Target, regulatory protein RecX from Eubacteriales (possibly a single domain of it): MLITAIEPRRKSLSAVYIDGEFAMKLDTFTLMKEGIKAGVEIDDQQLKDIIDKSDAYRAKEKALYLIGYRDHSKKELSDKIRRTCSKEAAEQAADKMEELGLVNDENYAKRYAAQLLRSKHMAPRGIAYKLREKGIDRDLIDKIIDEMEFDTIGEIKVILEKKYPRYHEDEKINRRAAAYLQRMGYGYGDIKTAMNSNEEYY

Starting binder, a 117-residue nanobody (VHH): EVQLVESGGGLVQPGGSLRLSCAASGGNLGFSPYGWFRQAPGKEREFVAAIHSALGARAYADSVKGRFTISADNSKNTAYLQMNSLKPEDTAVYYCAKGDYDSGIDWGQGTLVTVSS

This is the structural model for those sequences.
């Protein structure tokens, strides 16, 4: 079969024309590296090899693109890549990003846990759940939670003062505050302790 | 938006050398590769070389292998094309390109290289 044209397209893809007709889009860098240009003849096996190389390279390009926006866990990155690439290409790309130091689950998990605490005032159980969703290993989650030295009662008090300052004077506000805290992962006993320990005894 | 500024073109004797530079600025530069393309009078733009520093990958057109070397200095956001053993058929306008997975390819304005006795 004869490559009759290569035309640039969006997302660093090129349209490949075979025997005068549009055939497929392939990764532009892969085509350049493999010497594929107008006037080249290829067989079915060479076309298969180029397609496989394009898929593998595109997975790595997507990985770099996603990381350029923000940090990812290894699992999160692989899952996003698998939406458009093979499982093998996605895992290989995620492994490469880890090898290059552009993905680090421990650093990701520490930053994400801190964000969940600061922004959402999330309890350790809630934080552990969110880290699990990102594919963070259980032993690493436990290590991170332990290192935070979490003050459960203290954090509940911060939430009460920030979001529900009148919780002790209005039963309706009190119930809304307790419901919110439960959604954030706090236990009923700790909620009650924090609400009742706001003492004014002299 | 990424902006690319080429420099280093000029007139050189056959067998001579030139070094082209491509300084990238503006926008989100990311990890995207640099490429060099050229266009001779009356011809289509053709691939010369590319570098993807993040992946440790380089590529060259067959016509320039062994004579041209692409490199990048990511601290300066600059790519280079070292052109040795220049031939009259290397005469062209040389364009720098920088590609992004999502946004496509940005191009420079070009720099003229003339190889003539």
């Amino acid at each position: 079969m004869l490559i009759t044209a290569i035309e640039p397209r969006r997302k660093s893809l090129s349209a490949v024309y075979i025997d005068g007709e549009f055939a497929m889009k392939l990764d532009t860098f892969t085509l350049m590296k493999e010497g594929i240009k107008a006037g080249v003849e290829i067989d079915d096996q060479q076309l298969k090899d180029i397609i496989d190389k394009s898929d593998a390279y595109r997975a790595k390009e997507k990985a770099l693109y996603l990381i350029g926006y923000r940090d990812h866990s290894k699992k999160e990155l692989s899952d996003k890549i698998r939406r458009t690439c093979s499982k093998e290409a996605a895992e290989q790309a995620a492994d490469k990003m880890e090898e290059l130091g552009l993905v680090n689950d421990e650093n990701y998990a520490k930053r994400y846990a801190a964000q969940l605490l600061r922004s959402k005032h999330m309890a350790p159980r809630g934080i552990a759940y969110k880290l699990r969703e990102k594919g963070i290993d259980r032993d690493l989650i436990d290590k991170i939670i332990d290192e935070m030295e979490f003050d459960t009662i203290g954090e509940i008090k911060v939430i009460l003062e920030k979001k529900y300052p009148r919780y002790h004077e209005d039963e309706k506000i009190n119930r809304r505050a307790a419901a919110y805290l439960q959604r954030m992962g706090y236990g009923y006993g700790d909620i009650k302790t924090a609400m009742n320990s706001n003492e004014e005894y002299y | 938006e990424v902006q690319l500024v080429e420099s280093g073109g000029g007139l050189v004797q056959p067998g001579g050398s030139l070094r082209l530079s491509c300084a990238a600025s503006g926008g989100n530069l990311g990890f995207s590769p640099y490429g060099w393309f050229r266009q001779a009078p009356g011809k289509e733009r053709e691939f010369v070389a590319a570098i993807h520093s993040a992946l440790g990958a380089r590529a060259y057109a067959d016509s320039v292998k062994g004579r041209f070397t692409i490199s990048a200095d990511n601290s300066k956001n600059t790519a280079y094309l070292q052109m040795n053993s220049l031939k009259p058929e290397d005469t062209a306008v040389y364009y720098c390109a920088k590609g992004d997975y999502d946004s496509g390819i940005d191009w420079g304005q070009g720099t003229l290289v003339t190889v003539s006795s």

The site was mostly helical, taking in target residues T28 to K33, Y57 to Y69 and a patch around L100, with the strand and loop residues R10, K11 and S12 alongside. In the starting design, binder F31 (CDR1) lay against target L64, and framework residues F37 and F47 against target M32. CDR2 met target F29, K33 and the Y57 to L64 stretch. In CDR3, Y101 rested on target R58, E61, K62 and Y65, while D102 reached target K11 and Y65. Numbering is sequential along each chain and follows no antibody scheme.

Nothing was tested at the bench, and all structures and effects on binding were computed.

The mutation L55->F in CDR2 was predicted to be severely damaging. The leucine had packed against target Y57, K60 and L64, whereas the mutant could not be placed on the target with confidence. A larger, rigid ring may have fitted poorly among these helix side chains, although there were no reliable contacts to confirm this.

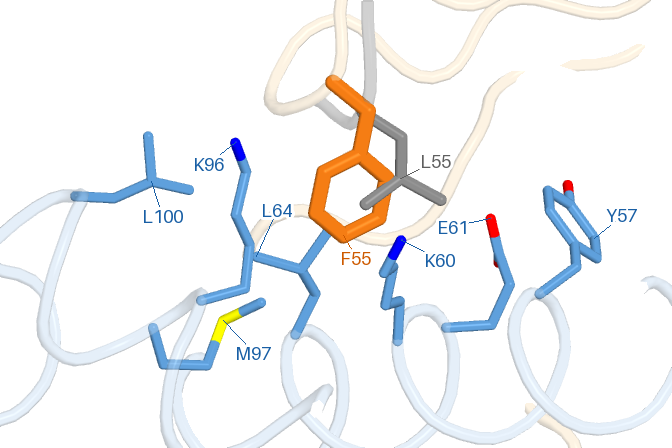
L55->F near target Y57, K60 and L64, with the old side chain in gray, the new one in orange and target residues in blue. Here and below, any dashes link polar atoms that lie close in one sampled model; only those that persist from model to model count as bonds in the text.

H52->S, also in CDR2, ranked far lower than the starting design. The histidine had touched target Y57 and E61 and hydrogen-bonded to the latter. No dependable pose emerged with serine, which was plausibly too short either to cover the tyrosine or to reach the carboxylate.

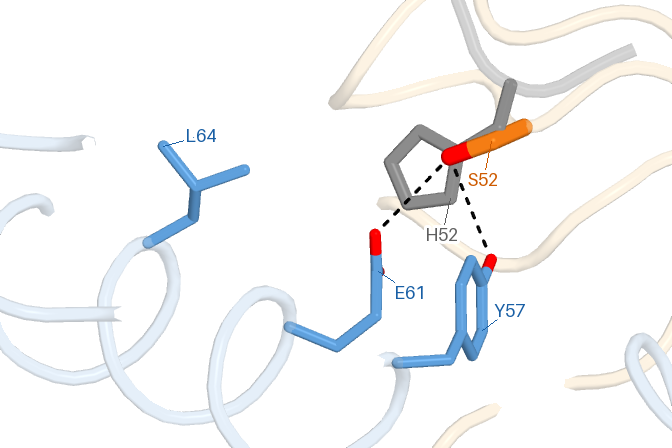
H52->S with target Y57, E61 and L64.

The calculation favored G104->D in CDR3. Glycine had only grazed target K11 and S12, but the aspartate lay against target R10 and hydrogen-bonded to the backbone of K11. Binder S103 also gained backbone hydrogen bonds to target S12, and the backbone of binder Y101 gained one to target R58. An acidic side chain probably suited this basic segment and helped to settle the loop against it. This mutant became the current lead.

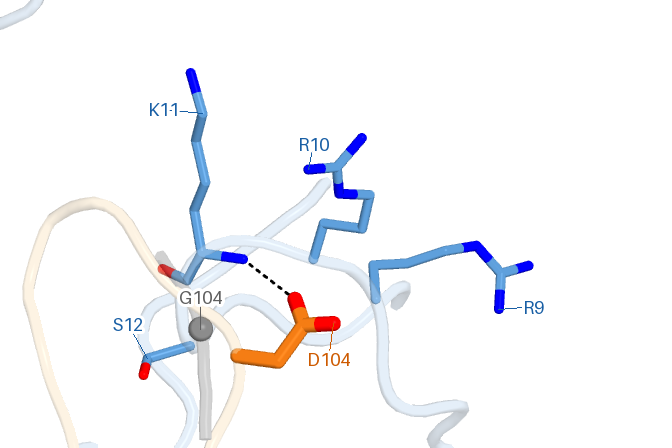
G104->D beside target R9, R10, K11 and S12.

The double mutant A57->L (CDR2) and S103->T (CDR3) was superior by the score. Binder A57 had made no consistent contact in the current lead, while leucine extended to target F29 and Y57. Threonine gave up the serine's backbone bonds to target S12, and binder D104 lost its bond to target K11. The new hydrophobic contact with two aromatic rings may have outweighed these losses, but the mutations were not scored separately. Both were carried forward.

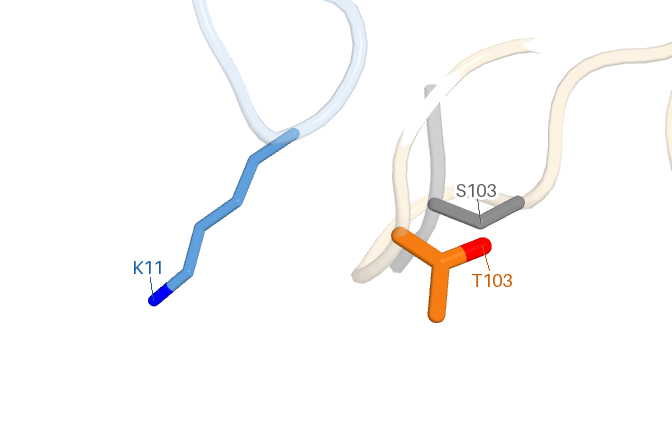
S103->T with target K11.

L57->P was strongly disfavored by the calculation. The leucine's packing on target F29 and Y57 gave way to a complex with no trustworthy pose. Proline has less reach, lacks a backbone NH and restricts the chain, so it may have both removed the contact and distorted CDR2.

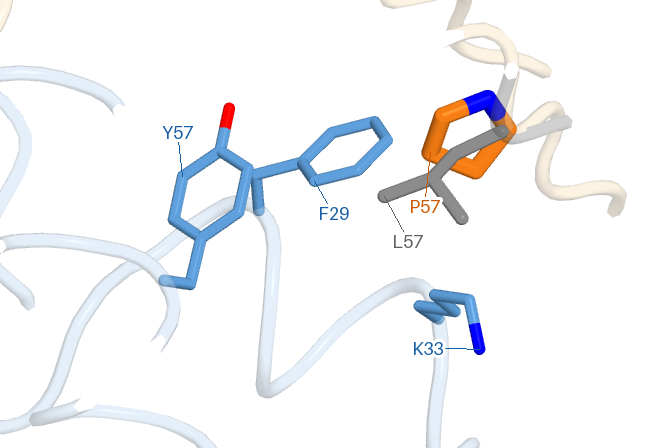
Binder L57->P with target F29, K33 and Y57.

D104->E was predicted to be tolerated, with essentially no change in rank. The aspartate had only skimmed target R10 and K11 in the current lead, and the longer glutamate packed on R10 and formed a salt bridge with it. The added pairing brought no net benefit, perhaps because an exposed ion pair competes with water. Aspartate was retained.

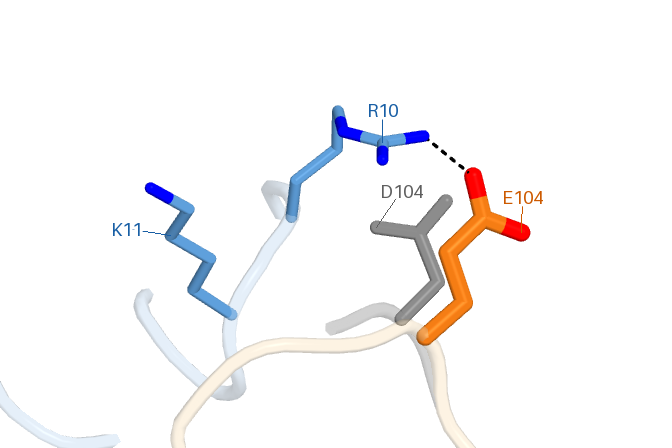
D104->E next to target R10 and K11.

The H52->Y mutant was markedly inferior by the score. Tyrosine contacted target Y57, E61 and L64, more residues than histidine had, but it did not keep the hydrogen bond to E61. The backbone bond from binder D100 to target S12 also disappeared. Together with the serine result, this suggested that position 52 needed a polar group at the right distance from E61, and that extra bulk was no substitute.

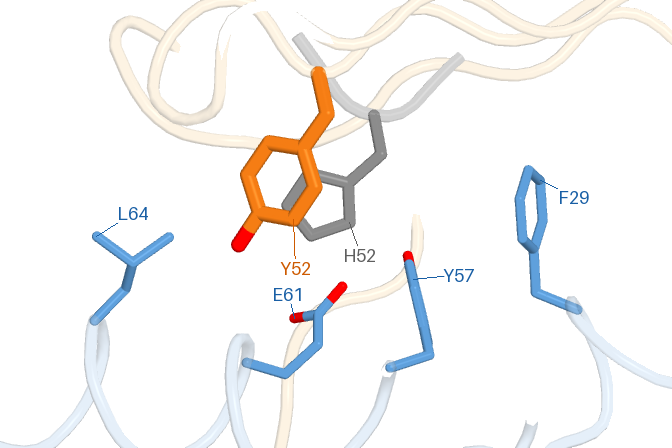
H52->Y among target F29, Y57, E61 and L64.

A54->V in CDR2 was predicted to be advantageous. Alanine had packed on target L64, whereas valine only brushed target L64, L100 and L102. Elsewhere, binder F31 gained contact with target G68, and binder T103 formed a backbone-to-backbone hydrogen bond with target K11. The valine's own contacts did not explain the gain, which may have come from a small shift in how the binder sat. The mutation joined the current lead.

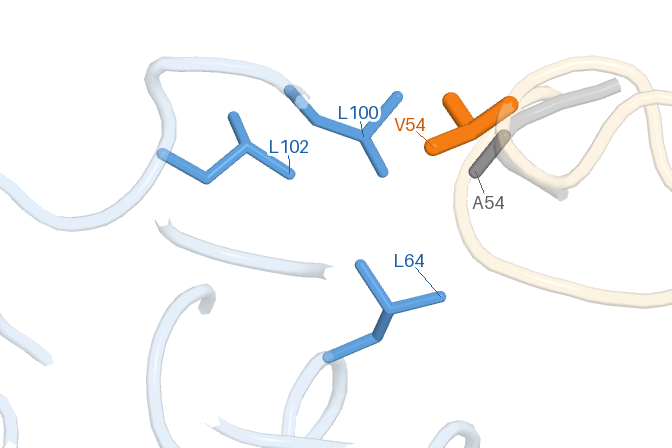
A54->V facing target L64, L100 and L102.

D100->E in CDR3 ranked about level with the current lead and was not adopted. Both residues hydrogen-bonded to target S12 through their backbone, so side-chain length probably mattered little. The bond between binder T103 and target K11 was lost without evident cost.

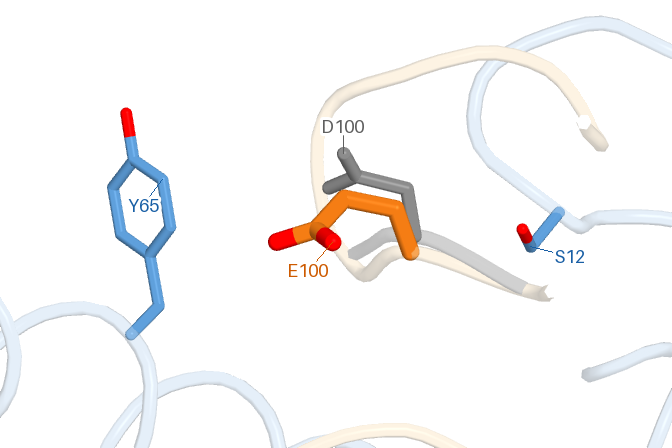
Binder D100->E with target S12 and Y65.

The calculation disfavored P33->V in CDR1. Proline and valine both rested on target F29, but the surrounding contacts changed. Binder V54 and L55 picked up target L64 and K96, respectively, while binder F31 lost target G68 and L102. The proline ring may have helped to hold CDR1 in shape, a role that valine could not fill despite its similar size.

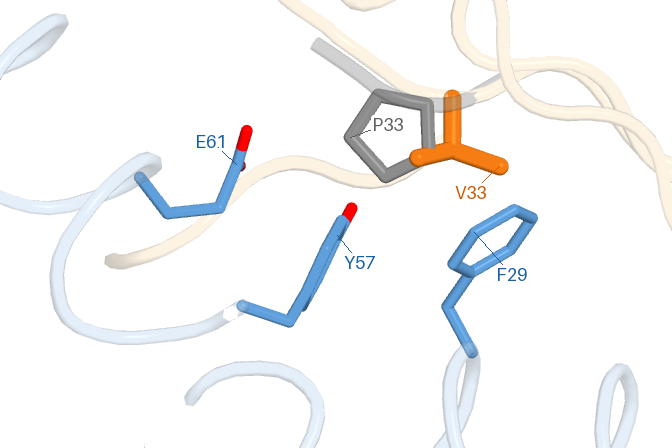
Binder P33->V with target F29, Y57 and E61.

Combining L55->F with L57->T gave a mutant that ranked far lower. Phenylalanine kept target K60 and L64 but exchanged target Y57 for M97. Threonine scarcely reached target K33, where leucine had covered F29, K33 and Y57. Binder F31 again lost target G68 and L102, and new contacts from binder H52, V54 and D100 did not compensate. Both mutated positions had thus let go of target Y57, a plausible cause of the decline. Since L55->F had already been severely damaging alone in the model, the share due to threonine remained unknown.

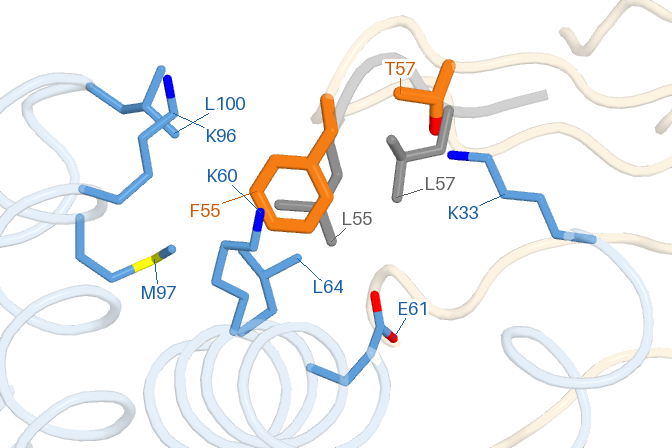
L55->F and L57->T with target K33, K60, L64 and M97.

A50->W in CDR2 was inferior by the score. Tryptophan kept the alanine's contact with target F29 and added target Y57, but binder L57 came away from F29. Binder F31 lost target L102, and the hydrogen bond to the target K11 backbone passed from binder T103 to D104. The indole seemed to compete for a surface that the leucine had already covered.

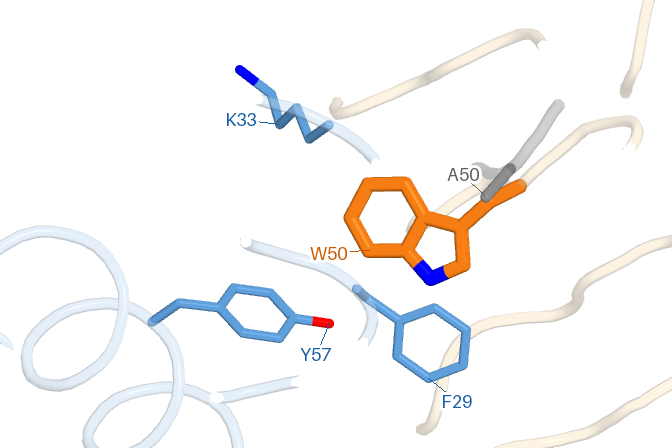
A50->W with target F29, K33 and Y57.

The CDR3 pair G99->R and D102->E was predicted to be tolerated, leaving the rank about where it was. Arginine packed on target S12, which glycine had hardly touched, while glutamate lost the aspartate's contact with target Y65 and only grazed K11. Binder F31 lost target G68 and L102, and binder H52 lost its bond to target E61. The contacts did not explain why these losses cost so little, and they cautioned against treating any one bond as indispensable. Neither mutation was kept.

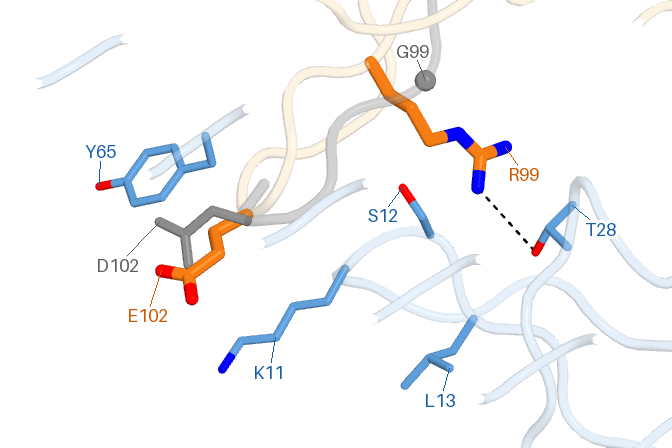
G99->R and D102->E near target K11, S12, T28 and Y65.

T103->A was neither favored nor disfavored by the calculation. The threonine's backbone bond to target K11 gave way to marginal contact with K11 and S12, and binder F31 lost target G68. The side chain at position 103 therefore appeared to contribute little, which also pointed to leucine as the likelier source of the gain from A57->L with S103->T. Threonine stayed in the current lead.

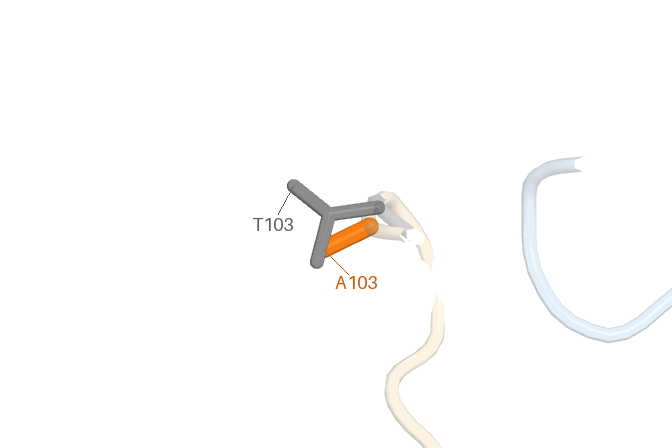
T103->A, with no target residue close enough to be drawn.

The mutant carrying H52->Q and D100->G ranked higher. Glutamine preserved the histidine's hydrogen bond to target E61 and its packing on Y57, and added F29. Glycine lost the backbone bond to target S12 and made only glancing contacts. Binder P33, V54 and D102 gained target E61, L64 and K11, respectively, while binder F31, Y101 and D102 lost target G68, R58 and Y65. A flexible amide of about histidine's reach may have served E61 and both rings at once, and glycine may have let CDR3 adjust. Neither mutation could be credited alone, and both entered the current lead.

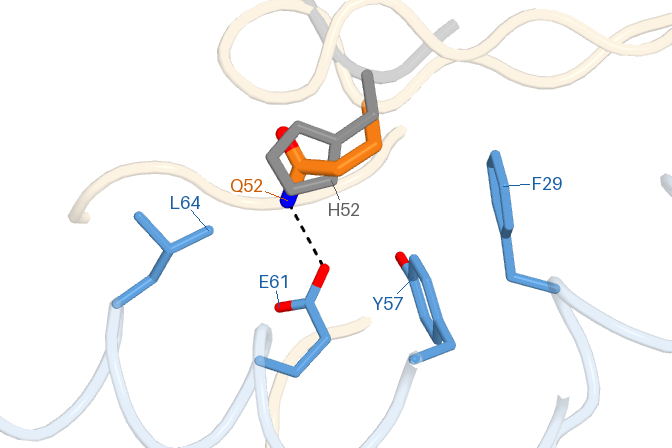
H52->Q with target F29, Y57, E61 and L64.

L55->K was predicted to be highly damaging. In place of the leucine's contacts with target Y57, K60 and L64, the calculation found no convincing pose. Lysine would have brought a positive charge onto a largely hydrophobic patch flanked by target K60 and K96. With phenylalanine also disfavored, the position appeared selective for both shape and nonpolar character.

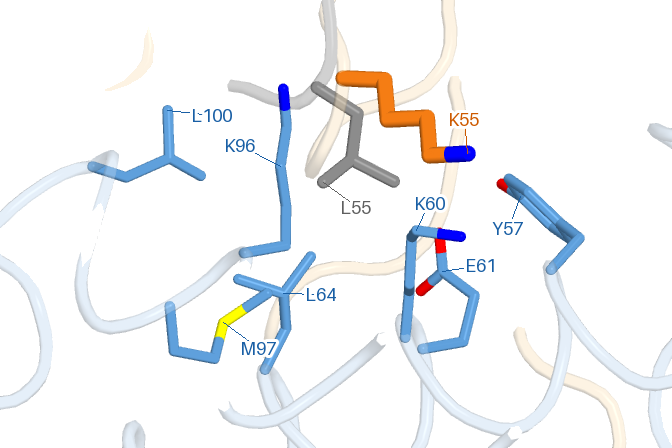
L55->K laid onto the earlier design's pose, with target Y57, K60, L64 and K96.

Q52->M together with D104->Y was inferior by the score. Methionine still covered target F29 and Y57 but made no hydrogen bond to E61. Tyrosine lay on target R10 without the salt bridge to it, or the bond to the K11 backbone, that aspartate had made in the current lead. Binder T103 and I105 lost their hold on target S12, although binder Y101 gained contacts with target R58 and E61. Each mutation kept packing while removing polar pairing, so either or both could have caused the drop.

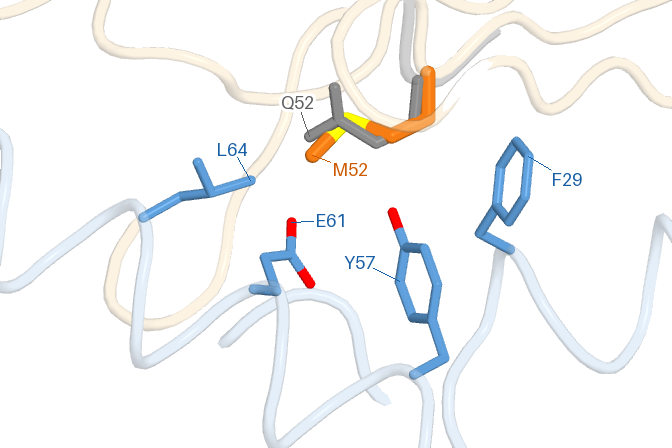
Q52->M with target F29, Y57, E61 and L64.

The best design overall carried H52->Q, A54->V, A57->L, D100->G, S103->T and G104->D. It ranked far higher than the starting design, and its interface was predicted with confidence.

Final sequence: EVQLVESGGGLVQPGGSLRLSCAASGGNLGFSPYGWFRQAPGKEREFVAAIQSVLGLRAYADSVKGRFTISADNSKNTAYLQMNSLKPEDTAVYYCAKGGYDTDIDWGQGTLVTVSS

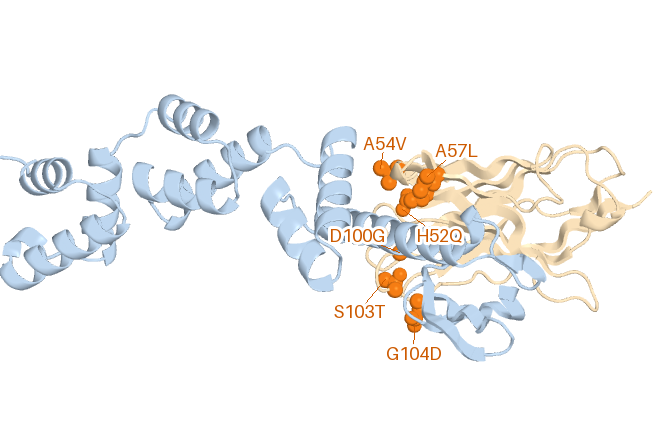
The whole final complex, with the target in pale blue, the binder in pale orange and the side chains that differ from the start as orange spheres.

Taken together, the predictions favored a binder that covered target F29, Y57 and L64 with small to medium nonpolar side chains: proline at binder position 33, alanine at 50, valine at 54, and leucine at 55 and 57. Between these, position 52 did best with a mid-sized hydrogen-bond donor, glutamine or histidine, directed at target E61. The basic R10 to S12 segment of the target was best met by an acid at binder position 104, either aspartate or glutamate, supported by D102 and the CDR3 backbone, while positions 100 and 103 were permissive among the residues tried. Binder F31 on target L64, F37 and F47 on target M32, and Y101 on target E61, K62 and Y65 completed the interface but were never varied. The predictions argued against large aromatics at binder positions 50, 52 and 55, serine at 52, lysine at 55, proline at 57 and valine at 33, even where a replacement touched more of the target.